The target was a Domain of unknown function DB domain-containing protein from Trichinellida.

Target sequence: MQPGTCMPISNSESGGAGCGSAPDYSPCLPLDKANTLFRECCEQLNLGTCIRLCHYDVTLNKAKHLFDNGICTVEMIPKYLYCASQGKDNSACCAKKGVFKSGGDRCQKFCNSAGSEDTITPKDISCASQLHQILGCHWSGLK

Starting minibinder sequence: LLEIYKSLSPDEQKFFINFLKWVQKYYEERKEENGGEEMEEEELEAELEEYMKAFMELIKALNQ

Here is the predicted structure of the unmutated complex.
């Protein structure tokens, strides 16, 4: 019986008692609750209309659209990732999901971005290909 | 740069131009941090090649 949902929607199988941790890094919060927390944080940090990016199921094409039209800017990314992670370091999940293998070690700043001093550079644009995995890891870290 | 630009769709061309604007801003900021010192031409060319490679990797991901 699963009265609450710490599990991702696509993973309804038994054995998910260890949500948010290795080896599966499955979310503890349902998507709609996680997205509400994400959006509310982005509103509180004054991301303006860029709050349209503040949901865990955002697509890479939607992200591209919002950046191309100036709705989101590179300067907003640290606040965006702080809201996604709620300040938690999710590097272990990102490593397990292959973020660093596919995007390189430079992508670590997007998995532990709360309070990060690392500057975002144009070479980091390749890390955007890992958006789904990065956001999934941050979602899994929510309590 | 022109060869890459011509290989892209109109929507991708807009994205490429916006990316180049970011690269330009980044170099201007880095130059200011280094007291106005210009990079070596050979070093600059190597970094730009890396940026173009990273951009094209993302284009491939967008087209999957």
């Amino acid at each position: 019986m699963q009265p609450g949902t710490c599990m991702p929607i696509s993973n309804s199988e038994s054995g998910g008692a260890g949500c948010g941790s290795a080896p599966d890094y499955s979310p503890c919060l349902p998507l709609d609750k996680a997205n509400t927390l994400f959006r509310e944080c982005c509103e509180q940090l004054n991301l303006g209309t860029c709050i349209r990016l503040c949901h865990y199921d955002v697509t890479l094409n939607k992200a591209k659209h919002l950046f191309d039209n100036g709705i989101c800017t590179v300067e907003m990314i640290p606040k965006y990732l702080y809201c996604a992670s709620q300040g938690k370091d999710n590097s272990a999940c990102c490593a397990k999901k292959g973020v660093f293998k596919s995007g390189g070690d430079r992508c670590q700043k997007f998995c532990n971005s709360a309070g990060s001093e690392d500057t975002i550079t144009p070479k980091d644009i390749s890390c955007a290909s890992q958006l789904h995995q990065i956001l999934g890891c941050h979602w899994s870290g929510l309590k | 740069l022109l060869e890459i630009y011509k290989s892209l769709s109109p929507d991708e061309q807009k994205f490429f131009i916006n990316f180049l604007k970011w690269v330009q801003k980044y170099y201007e900021e880095r130059k200011e941090e280094n007291g106005g010192e210009e990079m070596e031409e050979e070093e600059l060319e190597a970094e730009l090649e890396e940026y173009m490679k990273a951009f094209m990797e993302l284009i491939k991901a967008l087209n999957q």

All structures and binding changes described here were predicted by computation, and none was observed experimentally.

The first round introduced Y26W, and the result was an improvement in predicted binding. On the binder's second helix, Y26 had rested against target T121 and P122. Tryptophan kept both contacts and reached target T119, while binder E47 gained a salt bridge to target K123. The larger ring probably covered this patch more fully. The variant became the baseline, the design on which further swaps were made.

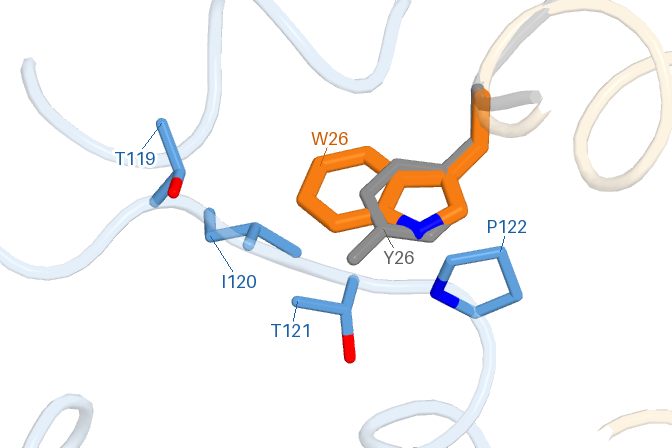
Y26W beside target T119, I120, T121 and P122, with the old side chain gray, the new one orange and target residues blue. In every panel, a dashed line is a polar contact in that particular model; the description keeps to bonds found in a majority of the models.

Against the target, the F19R form was predicted to perform far worse than the baseline. F19, on the binder's second helix, had touched target P122 and I125. Arginine retained only I125, and nearby binder residues F15 and N18 each lost a contact. A charged group was probably ill suited to this nonpolar surface, and F19 stayed.

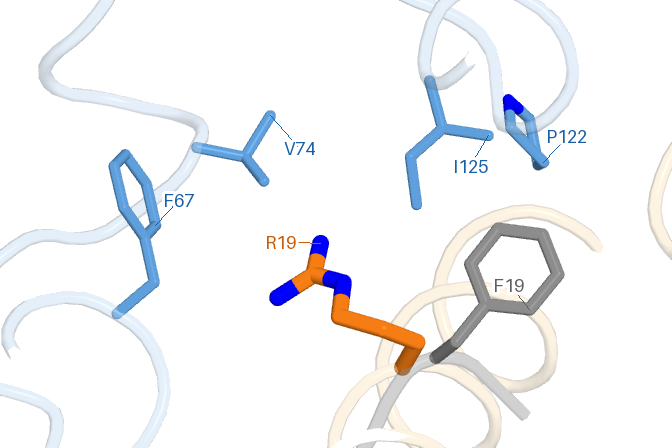
F19R with target F67, V74, P122 and I125.

The double swap A61L/L62V was marked as a probably worse binder. Near the end of the binder's third helix, L61 added target L60 to its contact with S129, and V62 still met target L60, N61 and K64. Farther away, however, binder F15, F19 and W26 lost target I125, P122 and T119, respectively. The pair may have shifted how the binder sat, but neither swap could be blamed alone, and neither was kept.

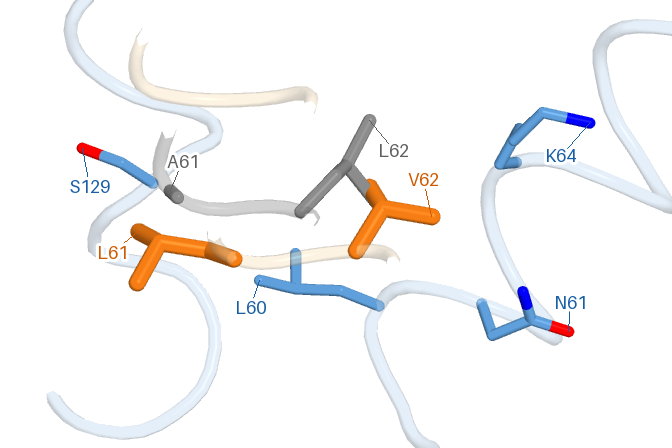
A61L/L62V with target L60, N61, K64 and S129.

All told, the E47D variant was predicted to bind more weakly. The shorter acid on the third helix preserved the salt bridge to target K123, but binder F15, A54 and E57 lost their contacts with target I125, K123 and S126. Holding the bridge with less reach may have drawn the helices out of position. The baseline kept E47.

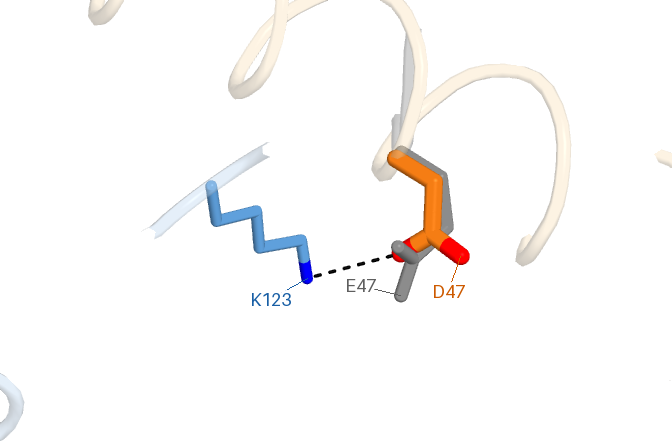
E47D beside target K123.

Introducing E47T at the same position gave no appreciable shift in predicted binding. Threonine made no lasting target contact, so the bridge to K123 disappeared. A few contacts elsewhere went too, while binder K14 gained one with target D68. The bridge therefore seemed dispensable, though the swap was not adopted.

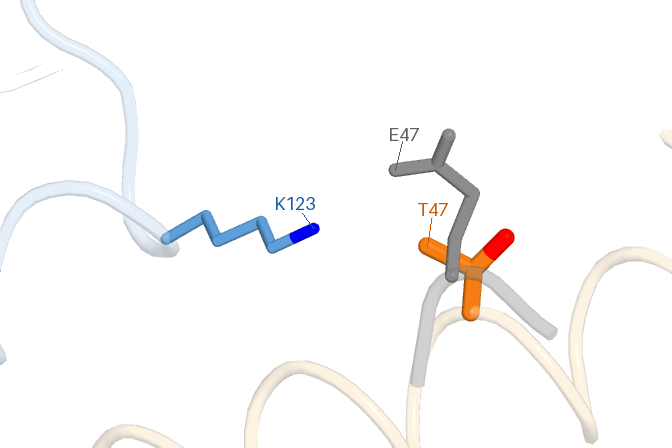
E47T beside target K123.

The F19D form performed far worse than the baseline in the predictions. Where the binder's ring had lain against target P122 and I125, aspartate only grazed I125, and binder F15 again lost that residue. Side chains of both charges had now fared badly here, suggesting a need for nonpolar bulk. F19 was retained.

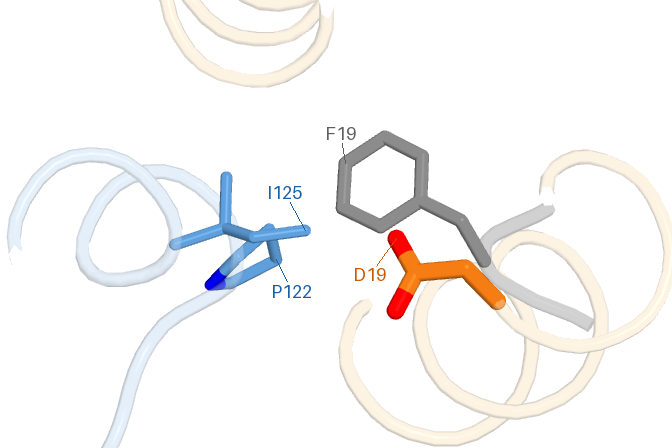
F19D with target P122 and I125.

The swap E57S registered as a probably neutral change. Glutamate on the binder's third helix had leaned against target S126, which serine scarcely reached. No other contact changed, so the glutamate apparently contributed little. The baseline stood.

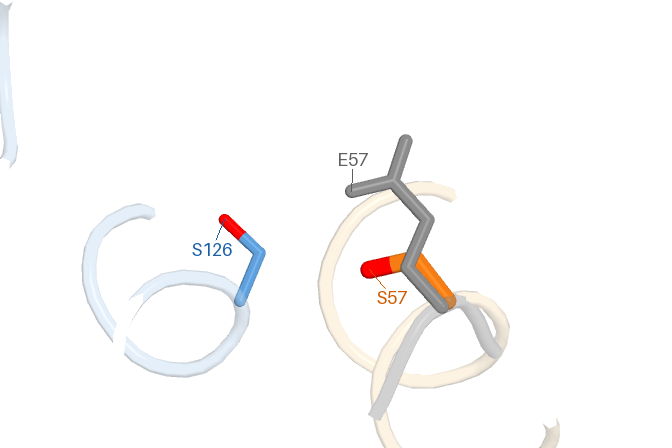
E57S beside target S126.

Overall, the Y51F variant was predicted to bind the target more strongly. Both rings, projecting from the third helix, lay against target P122 and K123, and the only contact change was that binder W26 lost target T119. The contacts thus did not explain the gain, although removing the hydroxyl may have spared the cost of partly burying a polar group. Y51F joined Y26W in the baseline.

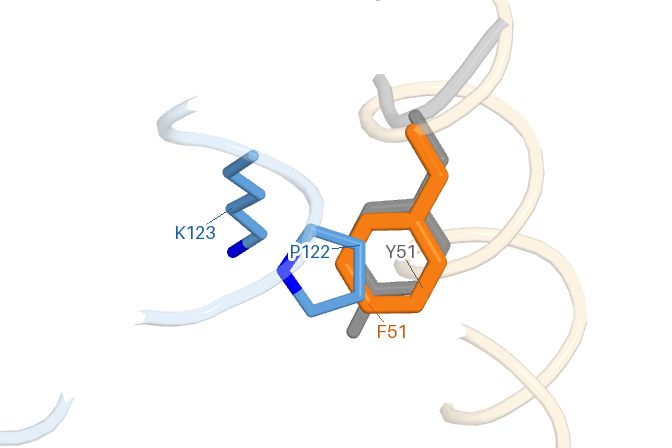
Y51F with target P122 and K123.

Introducing E37K left predicted binding about where it was. The position lay in a binder loop, and neither glutamate nor lysine engaged the target consistently. Distance from the interface probably made even a charge reversal harmless. The swap was not carried forward.

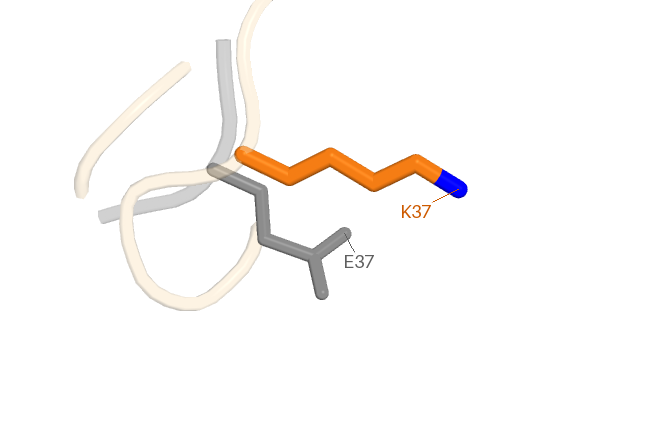
E37K, with no target residue near enough to be drawn.

Against the target, the F51N/F55M form was predicted to do far worse than the baseline. On the third helix, N51 traded the ring's contacts with target P122 and K123 for a hydrogen bond to the K123 backbone. Residue 55 only brushed target I125 before and after, while binder W22 lost its hold on I125. The hydrogen bond probably could not repay the lost aromatic surface, although F55 may also have supported the binder's own fold. The two effects were not separated, and both swaps were dropped.

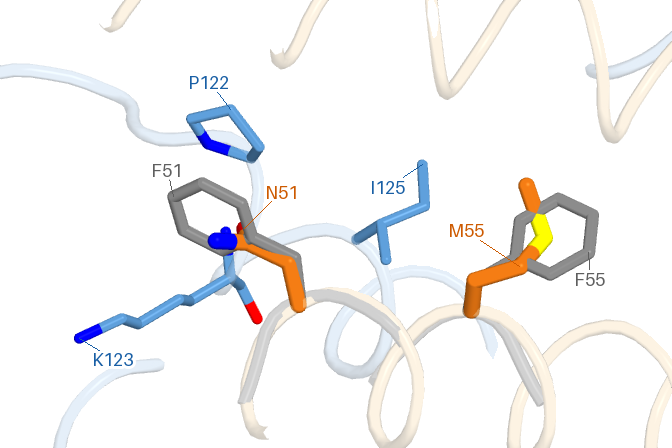
F51N/F55M with target P122, K123 and I125.

The E40P round was assessed as probably neutral for binding. This binder loop position had no persistent target partner with either side chain. Proline restricts the backbone, but the loop appeared to accommodate it. The baseline remained as it was.

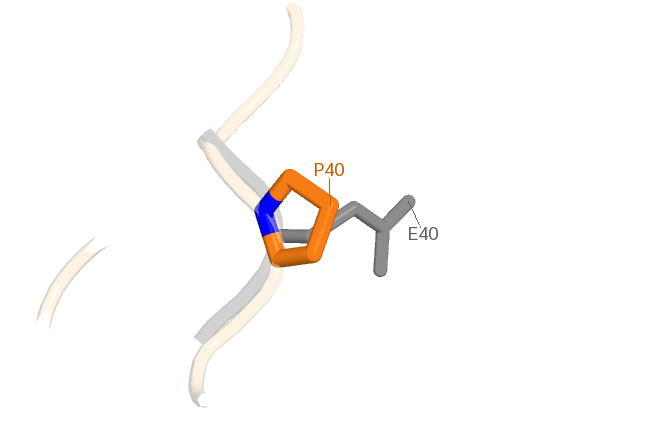
E40P, with no target residue within drawing range.

Taken together, the swaps D11G/K25N weakened predicted binding. Each removed a salt bridge from the binder's second helix, D11 with target K64 and K25 with target E75. Glycine only skimmed target K64 and D68, and asparagine found no stable partner. At least one charge pair probably mattered, though glycine could also have loosened the helix. Both original residues were kept.

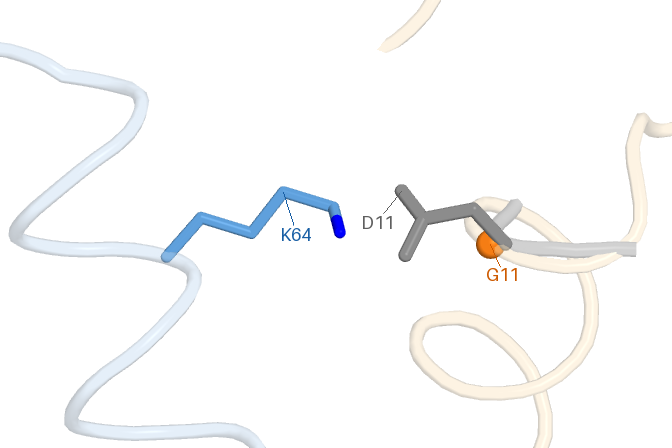
D11G beside target K64.

Introducing E57V/L58V brought an improvement in predicted binding. On the third helix, V57 maintained the contact with target S126. V58 kept target I125 and gained S126, while giving up the leucine's contacts with L60, A128 and S129. Compact nonpolar side chains may have fitted this stretch of target helix better despite touching fewer residues. Neither swap was tested alone, and they entered the baseline together.

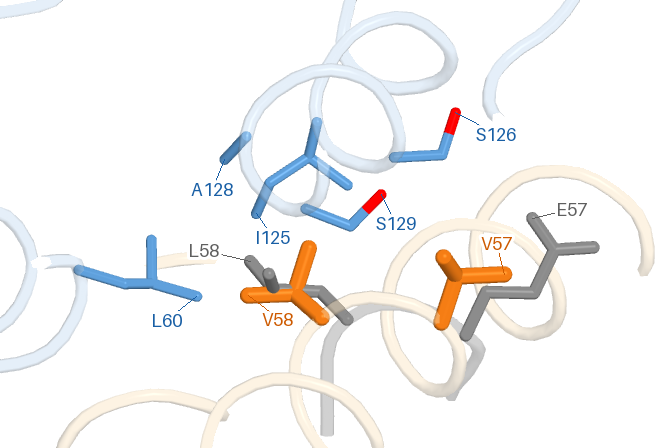
E57V/L58V with target L60, I125, S126, A128 and S129.

The N18Q/F51Y form was computed to perform worse than the baseline. On the second helix, N18 had made hydrogen bonds to both the backbone and side chain of target D68, whereas the longer glutamine merely rested against it. Y51 still met target P122 and K123, but restored the hydroxyl whose removal had helped earlier. Both swaps plausibly contributed, and neither was retained.

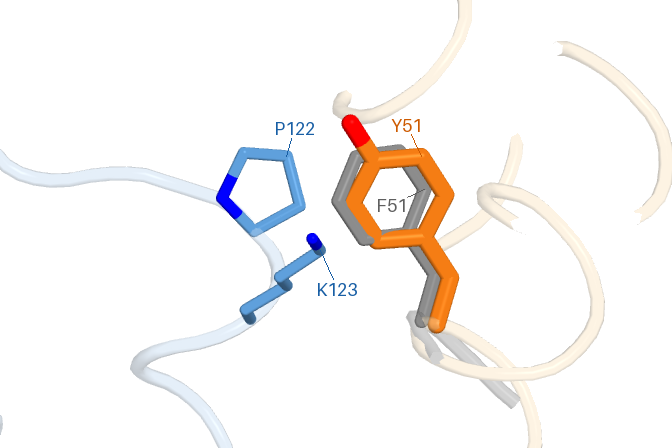
F51Y with target P122 and K123.

L62P was rated a probably worse binder. Leucine near the end of the third helix had touched target L60, N61 and K64. Proline held none of them, and the bridge from binder D11 to target K64 also disappeared. Its short reach and tendency to disrupt helices offered a likely explanation. L62 stayed.

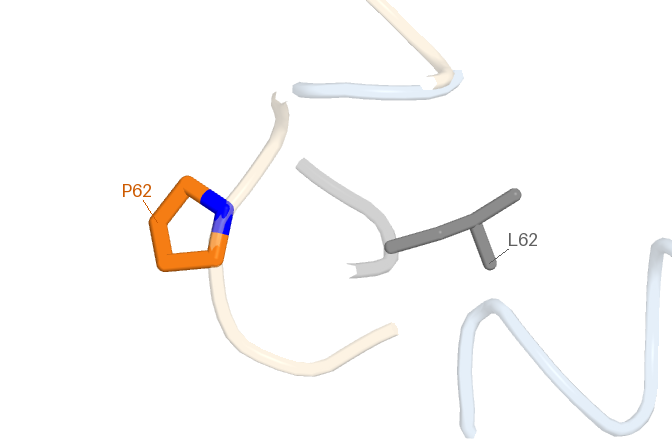
L62P, with the old binder superimposed on the new pose and no target residue close enough to be drawn.

All told, the K14E variant was predicted to bind much as the baseline did. Glutamate on the second helix still touched target D68, but it lost the lysine's hydrogen bond to target N69 and brought like charges together. Binder W26 also lost target T121. These contacts did not account for the tolerance, though exposure to water may have softened the repulsion. The baseline kept K14.

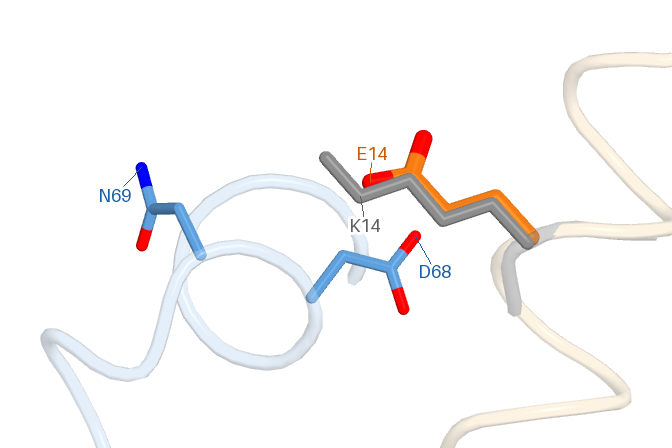
K14E with target D68 and N69.

Introducing E47Y produced no real shift in modelled binding. Tyrosine on the third helix made no regular target contact, and binder E50 took over the salt bridge to target K123. As with threonine, an acid at position 47 appeared unnecessary, here perhaps helped by a neighbor standing in. The swap was set aside.

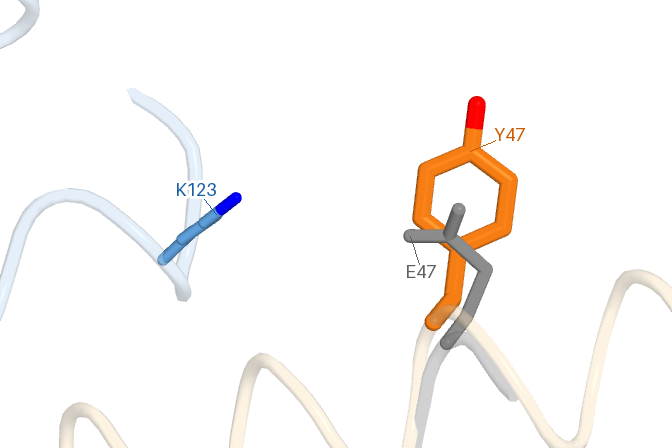
E47Y beside target K123.

Against the target, the V58E form was predicted to fare far worse than the baseline. Valine on the third helix had met target I125 and S126. Glutamate touched I125, A128 and S129 and made hydrogen bonds to the backbone and side chain of S129. Meanwhile binder D11 lost its bridge to target K64, and binder A61 and L62 lost target S129 and N61. Burying a charge and disturbing those contacts probably cost more than the new bonds returned. V58 was kept.

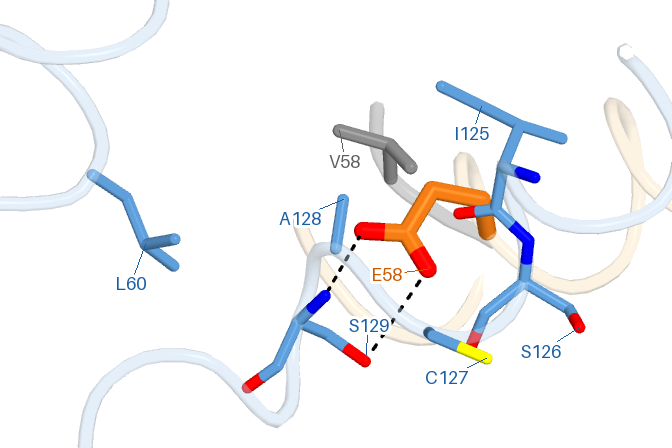
V58E with target L60, I125, S126, C127, A128 and S129.

F15Q emerged as probably a far worse binder. From the second helix, phenylalanine had spanned target K64, D68 and I125, but glutamine held only K64. The ring had linked two helical segments of the target, a role that a flexible polar side chain apparently could not fill. The swap was rejected.

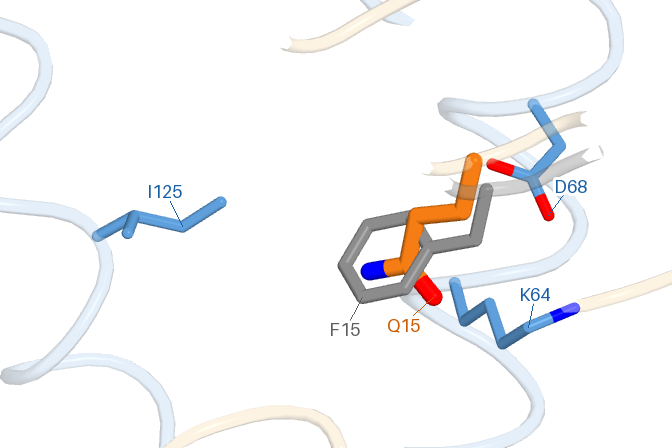
F15Q with target K64, D68 and I125.

The best design overall carried Y26W/Y51F/E57V/L58V. It was predicted to bind far better than the starting design, and its interface was modelled with confidence.

Final sequence: LLEIYKSLSPDEQKFFINFLKWVQKWYEERKEENGGEEMEEEELEAELEEFMKAFMVVIKALNQ

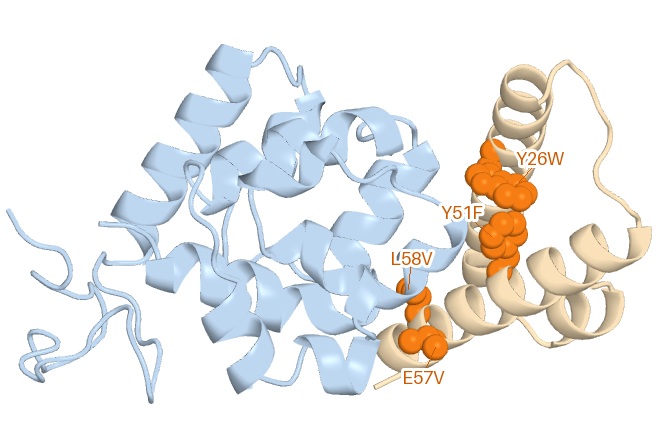
The whole final complex, with the target pale blue, the binder pale orange and the side chains of Y26W/Y51F/E57V/L58V as orange spheres.

The predictions favored a binder that covered the target surface around T121, P122 and I125 with aromatic side chains. Binder F15, F19, W22, W26 and F51 supplied that cover, although the role of W22 was inferred from its contacts alone. Tryptophan was preferred to tyrosine at position 26, and phenylalanine to tyrosine at 51. Farther along the third helix, the favored arrangement was a pair of valines at 57 and 58 beside target I125 and S126, with leucine at 62 against target L60, N61 and K64.

Around this largely nonpolar center, the predictions favored keeping binder D11, N18 and K25 opposite target K64, D68 and E75, although that evidence came from paired swaps. Binder positions 14, 37 and 40 tolerated the replacements tried, and position 47 accepted threonine or tyrosine but did worse with aspartate. The changes to avoid were charge at 19 or 58, a polar replacement at 15, the combined loss of the rings at 51 and 55, and either proline at 62 or the A61L/L62V pair. Where polar groups replaced central nonpolar side chains, even new hydrogen bonds did not rescue predicted binding.